How can a small protein grip a surface that is partly greasy, partly charged and partly bare backbone? This site on an IS200/IS605 family transposase presents a strand edge with hydrogen bonds to offer, a helix with nonpolar side chains, and loops bearing lysine and arginine. The binder is a 67-residue miniprotein.

The target sequence is: MNTTYKLNNNVVYSCKYHVVWCPKYRRKVLTNGVDTRLKELLTEYAANLSVEILEMEIMPDHVHMLLEVDPQFGIHKAVKSFKGYTSRILRQEFPYLKTKMPTLWTNSYFVSTVGGAPLEAVKQYIENQKTSQRQKDKMG

The starting binder is: QELSDEELLEIARKFFRLVKETGEDYDFEFALDDDDDDDDDEEDEEELEENFAFMLYAYLKSLLKKQ

Predicted starting complex, target first:
Amino acid sequence: MNTTYKLNNNVVYSCKYHVVWCPKYRRKVLTNGVDTRLKELLTEYAANLSVEILEMEIMPDHVHMLLEVDPQFGIHKAVKSFKGYTSRILRQEFPYLKTKMPTLWTNSYFVSTVGGAPLEAVKQYIENQKTSQRQKDKMG
Amino acid sequence: QELSDEELLEIARKFFRLVKETGEDYDFEFALDDDDDDDDDEEDEEELEENFAFMLYAYLKSLLKKQ
Repeated sequence: MNTTYKLNNNVVYSCKYHVVWCPKYRRKVLTNGVDTRLKELLTEYAANLSVEILEMEIMPDHVHMLLEVDPQFGIHKAVKSFKGYTSRILRQEFPYLKTKMPTLWTNSYFVSTVGGAPLEAVKQYIENQKTSQRQKDKMG
Repeated sequence: QELSDEELLEIARKFFRLVKETGEDYDFEFALDDDDDDDDDEEDEEELEENFAFMLYAYLKSLLKKQ
């Protein structure tokens, strides 16, 4: 029985992903022109990666994108490529990012498929927290 | 039943620890770069966990705004 296909996750050949990553120490450095330049770099580099940026929000302390990624390339390579490219260029163009930080980005990032599954899981967790609060009230 | 930013962040922290402890699959991934900068940005486990919780919080907040 062959269950090796990823068809259980909808369509195999093209997937949409929410991705989030942040600057080192979660510092609010994506401002004062850095944010504008970051948007330009991400948009420019996406064409080189066979990645489509469907949505992009750059906040002072994080990047949030909705990406559609060629399955041959993969979401993890896409994120790694975006982070490496932008870190190199932005630190060259904004020396503040070198003097204040050992790297621009953390070594971590968040990925979720489109569909809102984490939201539903968080809603259920909130309900469980209400039950735990009742037990805490008993103990005083 | 609106959550404040601080409440949502704290929920994200607790939820991340729950996911880590149980290993349950929630259709999301807390990922690490697999790479060649091996010592400049060594983050201890606590800082890494705070980063993941923050990113989960940021994601959830973005989704709630669109609602």

The binder lays a strand along the target's, with its two helices and an acidic loop contacting the surface nearby. All structures and binding effects here are predictions from modelled interfaces, and none is measured. Each variant is built on and compared with the working design, the best so far. Substitutions are always in the binder, and target residues are identified as such.

What do I11V, K14Y and N51Y do together? In the first helix, I11 rests against target I126 and K14 against target Y125; in the second, N51 hydrogen-bonds to target R26. Computed binding stays about level, and the starting design is kept. V11 shifts to target V122, while Y14 stays on target Y125. Y51 spreads over target C22, Y25, R26 and T106, but E47 and E50 lose hold of that arginine, so gains and losses may cancel.

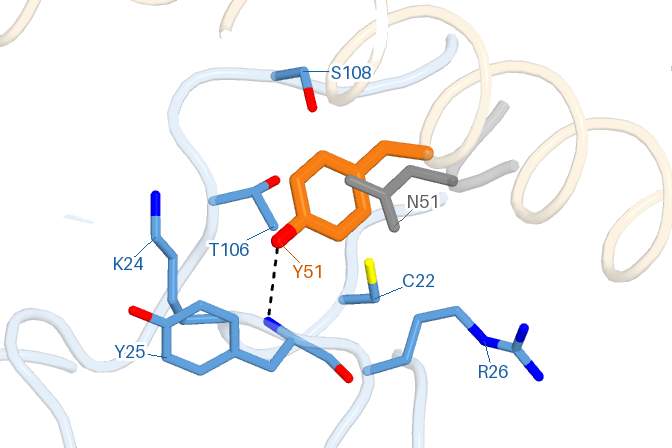
N51Y near target C22, Y25, R26 and T106, with the old side chain gray, the new one orange and target residues blue. Only one of the repeated predictions is pictured each time, with dashes for its possible hydrogen bonds; a bond that most other predictions lack is treated as absent in the text.

What about K14R with M55Q? K14 lies on target Y125, and M55, in the second helix, nestles among target V20, W21, C22 and S108 to F110. Predicted affinity increases, and this becomes the working design. R14 only grazes target Q129. Q55 keeps much of the packing and adds hydrogen bonds to target S108 and the backbone of target F110. An amide plausibly satisfies polar groups that methionine merely covers, though the two substitutions are not tested apart.

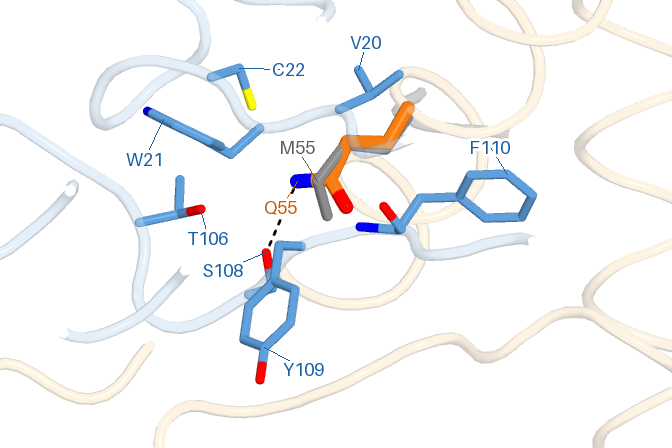
M55Q among target V20, W21, C22, S108, Y109 and F110.

How does the binder take Y26F and A31L? Y26, in the loop before the strand, has no stable target contact at this stage, while A31 pairs its backbone with target Y109 and touches its side chain. The variant is less likely to bind, by the model, and is set aside. F26 meets target A121 and L31 reaches target V111, but E29 loses its hydrogen bond to target H76 and Q55 loses some packing. The longer leucine may disturb its neighbours.

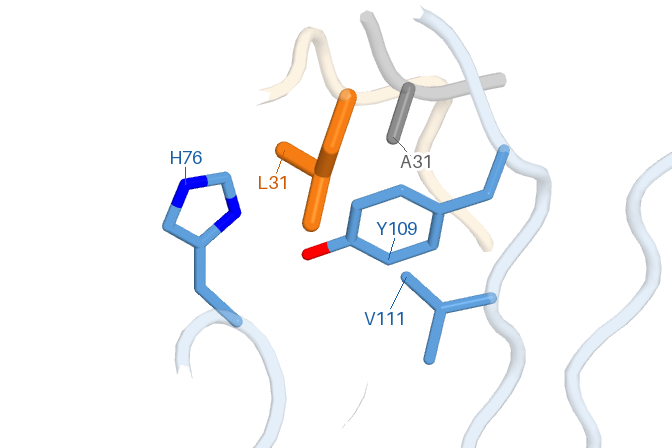
A31L beside target H76, Y109 and V111.

What happens with R14P, L32Y and K65W? R14 brushes target Q129, the strand residue L32 sits on target S108, and K65, late in the second helix, forms a salt bridge with target E57. Computed binding goes down sharply, so the working design stands. The model cannot place the variant reliably. Proline tends to break helices and tryptophan cannot keep the salt bridge, but the blame cannot be divided.

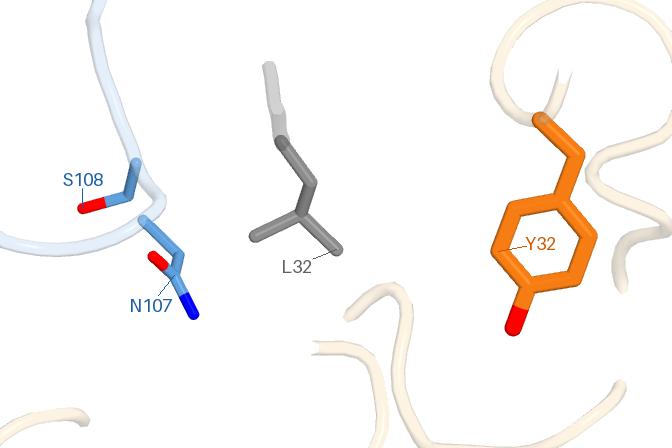
L32Y near target N107 and S108, with the variant laid onto the earlier design's pose.

And F28K with K66Y? F28 lies in the strand against target F110 and S112, and K66, at the end of the second helix, pairs with target E55. Predicted affinity decreases greatly, and neither is kept. No trustworthy arrangement of the complex emerges. Putting a charge against a phenyl ring while removing a salt bridge elsewhere could cost on both counts.

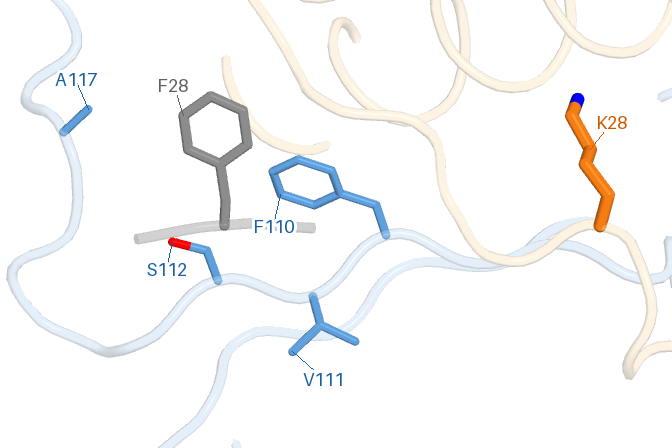
F28K near target F110, V111, S112 and A117, with the variant laid onto the earlier design's pose.

What comes of E47K and E50Y? Both glutamates face target R26 from the second helix, E47 through a salt bridge and E50 through packing. By the model, this variant is much less likely to bind, and it is dropped. Y50 still lies against the arginine, but K47 hardly reaches it, and E43 loses its salt bridge to target K24. Turning an acidic patch positive probably suits this basic target loop poorly.

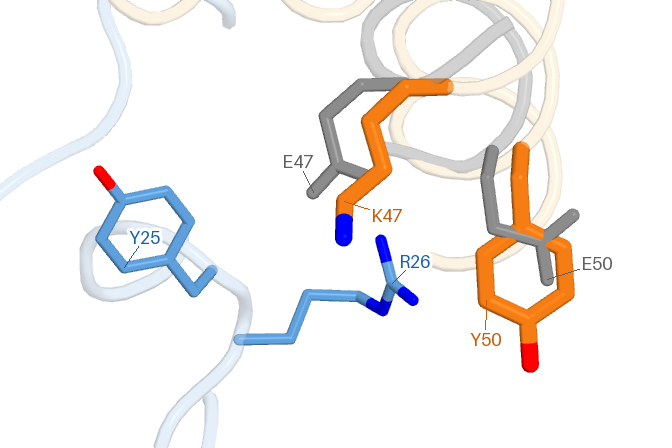
E47K and E50Y facing target Y25 and R26.

How do E43Q, F54L and Q55E fare? The loop residue E43 forms a salt bridge with target K24, F54 in the second helix covers target C22, R26 and D61, and Q55 hydrogen-bonds to target S108 and F110. Computed binding goes down, leaving the working design unchanged. Q43 lets go of the target, and L54 retains only target R26. The binder's E55 finds hydrogen bonds to target T106, S108 and Y109, yet E47, E50 and N51 all release target R26. Losing the grip on the basic loop may outweigh those bonds.

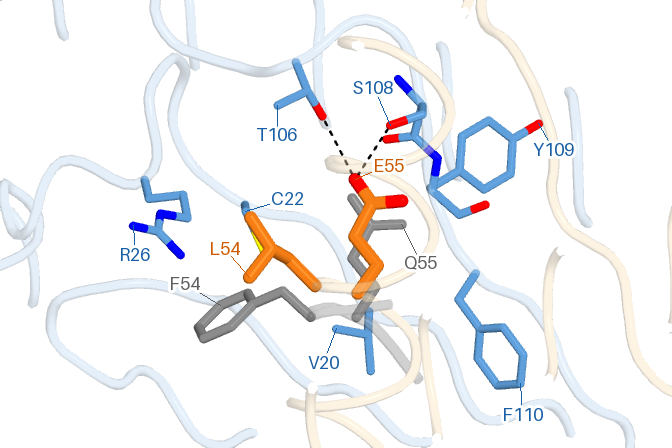
Q55E and F54L near target V20, C22, R26, T106 and S108 to F110.

What follows from R14E, E43Y and E49L? R14 skims target Q129, E43 contacts target K24 and T106, and E49, in the second helix, has no lasting target partner. Predicted affinity decreases, and the variant is not taken up. E14 hydrogen-bonds to target Y125, Y43 moves to target N107, and L49 remains unengaged. The lost salt bridge to target K24 is a plausible cost, shared with the previous variant.

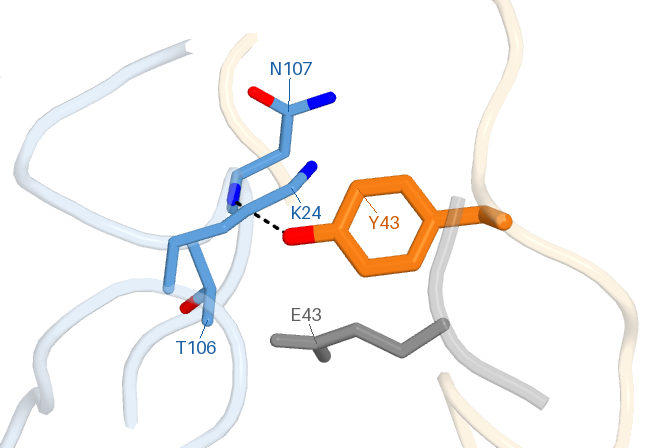
E43Y beside target K24, T106 and N107.

What is the effect of Q1N, F54L and K66H? Q1, at the binder's tip, holds nothing steadily; F54 spans target C22, R26 and D61; and K66 pairs with target E55. The model rates binding less likely, so none is retained. N1 just brushes target K130, H66 loses the salt bridge, and L54 again touches only target R26. Leucine seems too small to replace the ring, although it is never tested alone.

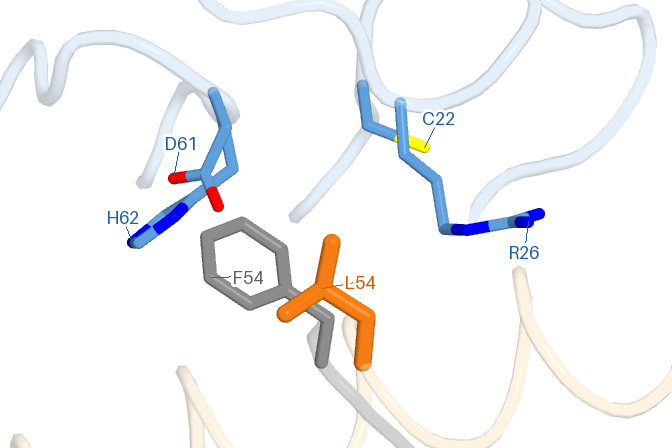
F54L near target C22, R26, D61 and H62.

What does F28M do by itself? The strand's F28 presses on target F110 and S112. Computed binding goes up, and M28 enters the working design. Methionine stays on target F110 and reaches target P118, while the neighbouring D27 gains contact with target A117. A flexible, uncharged chain appears to fit between the target's strand and helix better than a rigid ring. That also fits the earlier result with lysine, which is flexible but charged.

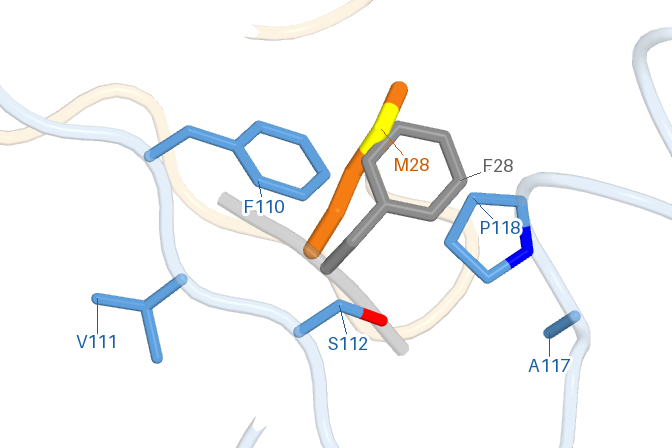
F28M among target F110, V111, S112, A117 and P118.

And F30M, two residues along? F30 also rests on target F110. Here predicted affinity decreases steeply, and phenylalanine stays. The model finds no dependable placement for this variant. The ring may be needed both to meet the target's ring and to brace the binder's own strand.

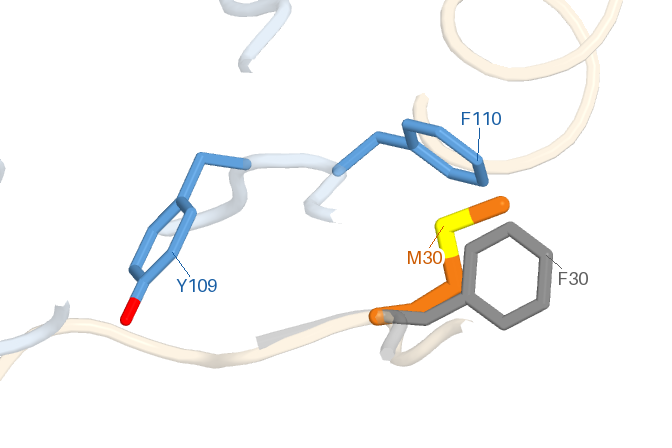
F30M beside target Y109 and F110.

What about L3F and L32W? L3, near the binder's start, grazes target I126, and L32 leans on target S108. The variant is about as likely to bind, by the model, and is not adopted. F3 settles against target I126, whereas W32 only skims target N107 to Y109. A large ring is apparently tolerated at 32, suggesting that bulk there does not explain the earlier result with L32Y.

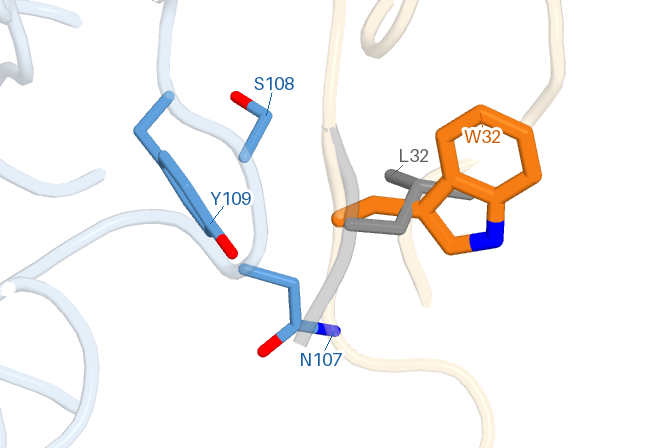
L32W alongside target N107, S108 and Y109.

How do A31V, D33E and L63E work out? A31 pairs with target Y109. D33, just past the strand, has a salt bridge to target K83 and backbone pairing with target N107. L63, in the second helix, touches target L119. Predicted affinity increases, and all three join the working design. V31 and E33 preserve their predecessors' contacts, E63 lightly meets target H18, H64 and L119, and D41 and E43 gain contacts with target K24. Valine favors strands and is shorter than the leucine tried earlier, which may help, but no substitution can be credited alone.

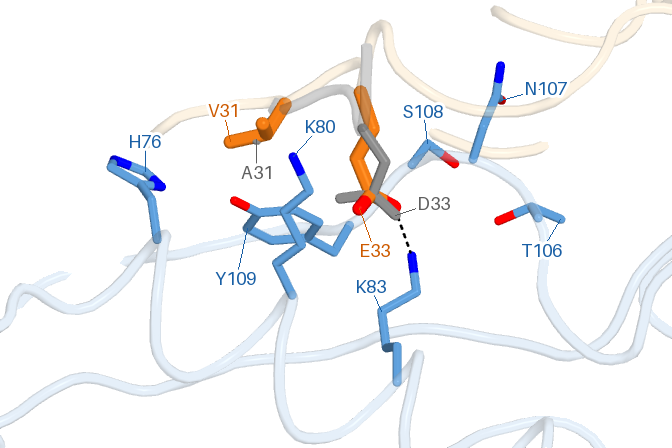
D33E and A31V near target H76, K80, K83 and T106 to Y109.

What happens with F16V? F16 sits in the first helix without a regular target contact. Computed binding goes down a long way, and the substitution is discarded. V16 makes no such contact either, while L18 slips off target Y125 and S62 packs less on target H64. The interface alone hardly explains so large a drop; the ring may support the binder's own fold.

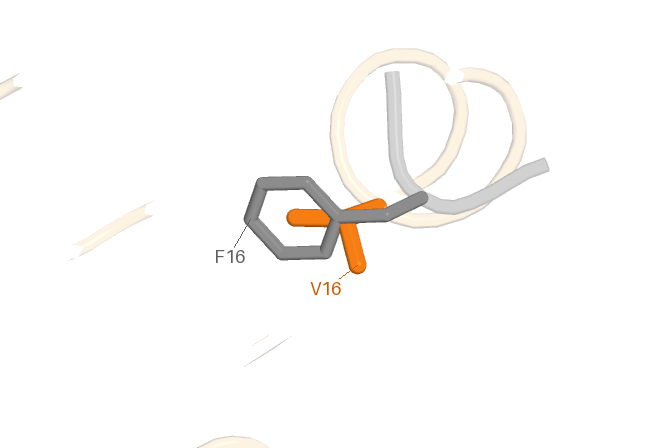
F16V, with no target residue close enough to be drawn.

What does E50N change? E50 lies along target R26. The model makes this variant far less likely to bind, so glutamate remains. The binder takes a different pose, with N50 only glancing against target Y25 and R26. Since the variant with tyrosine here also fares badly, the negative charge may help position the binder even without a direct salt bridge.

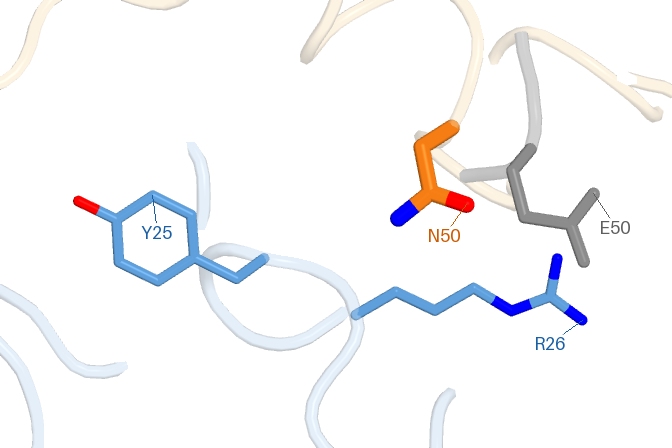
E50N beside target Y25 and R26.

How about A58V? A58, in the second helix, touches target H62. Predicted affinity is essentially unchanged, and the working design keeps alanine. V58 also reaches target V20 and H64, but the binder's S62 loses its hydrogen bond and packing with target H64. One contact seems to be traded for another.

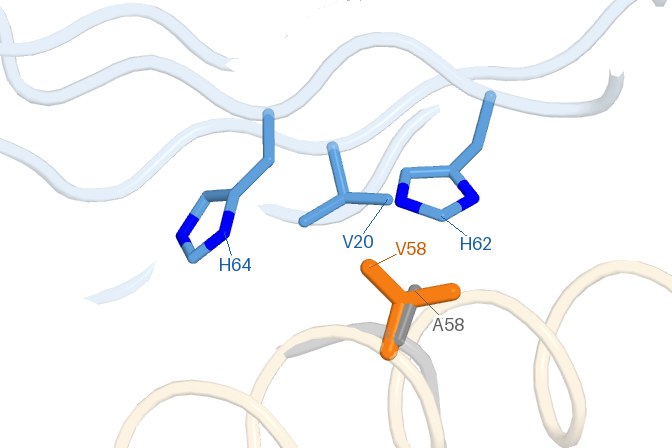
A58V among target V20, H62 and H64.

What results from E2N and F30L? E2, near the binder's tip, has no consistent target partner, and F30 lies against target F110. Computed binding goes down, and both are left behind. N2 stays free, while L30 still meets target F110. Taken with F30M, this suggests that the position needs the ring's size or shape as well as its nonpolar character.

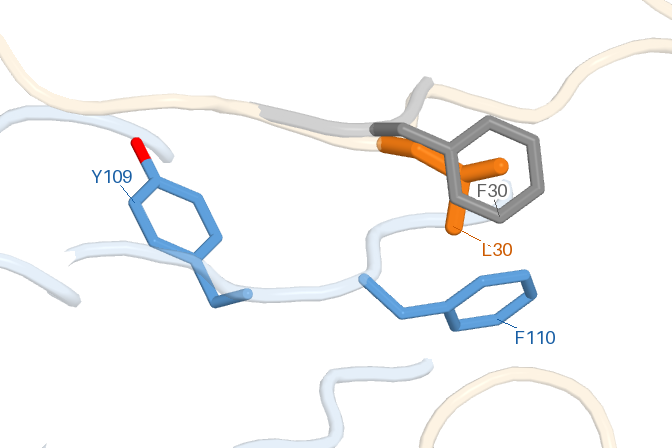
F30L next to target Y109 and F110.

What does L18Y bring? L18, in the first helix, rests on target Y125. The likelihood of binding holds roughly steady, by the model, and leucine is retained. Y18 touches the same tyrosine and gains no other partner, so either side chain seems to cover it adequately.

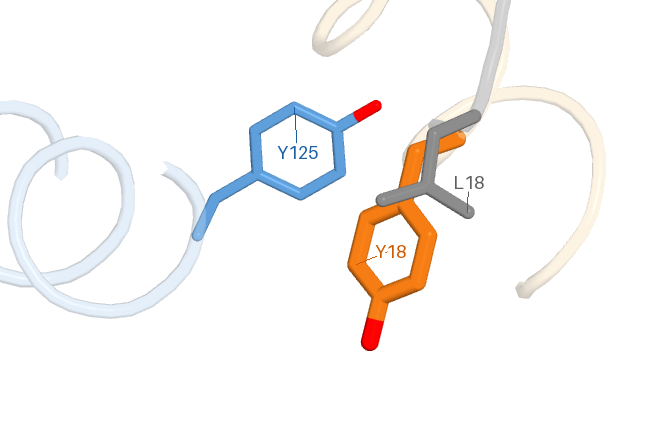
L18Y against target Y125.

And Y26D? In the working design, the loop residue Y26 now lies against target A121. Predicted affinity decreases markedly, and tyrosine stays. D26 makes no lasting target contact, and Y59 comes away from target P118. A short, charged side chain probably cannot cover this nonpolar spot. The earlier variant with phenylalanine keeps a ring here and suffers less, though it also changes A31.

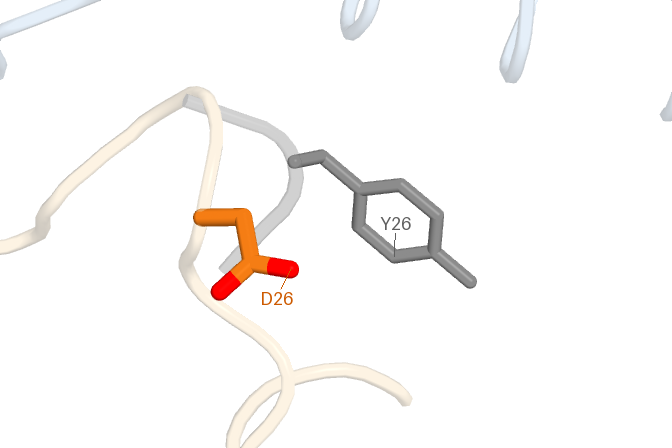
Y26D, with the old binder laid onto the new pose and no target residue close enough to be drawn.

The best design overall carries K14R, F28M, A31V, D33E, M55Q and L63E. By the model, it is far more likely to bind than the starting design, and its interface is predicted with confidence.

Its sequence is: QELSDEELLEIARRFFRLVKETGEDYDMEFVLEDDDDDDDDEEDEEELEENFAFQLYAYLKSELKKQ

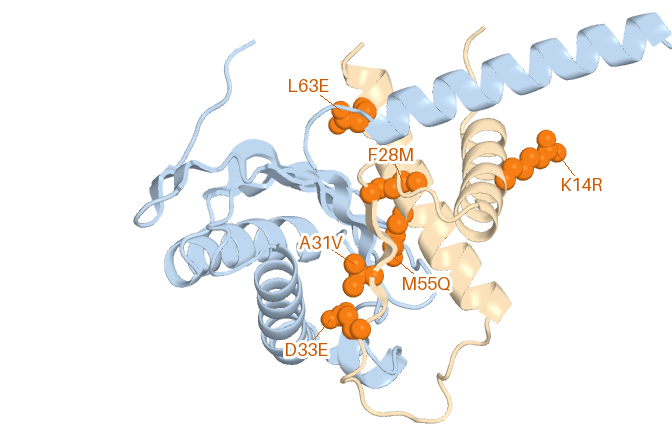
The whole final complex, with the target pale blue, the binder pale orange and side chains that differ from the start as orange spheres.

So what does this target want from a binder? The predictions favor a strand whose backbone pairs with the target's N107 to T113, with flexible methionine at 28, phenylalanine at 30, a compact residue at 31 and an acid at 33 for target K83. In the second helix they favor a broad ring at 54 and, with less certainty, glutamine at 55 to combine packing with hydrogen bonds. I11, F15, L18, Y26, L56, Y59 and L60 supply further cover for the target's helix and strand, although several are never varied.

The predictions also favor complementary charges: acids at 43, 47 and 50 facing target K24 and R26, and lysines at 65 and 66 facing target E57 and E55. Of these, only E50 is tested alone. They disfavor stripping those charges, placing a charge at 26 or 28, putting proline in the first helix, and shrinking F30 or F16, even though F16 has no steady target contact. Extra bulk at 18, 32, 51 or 58 brings no clear computed gain.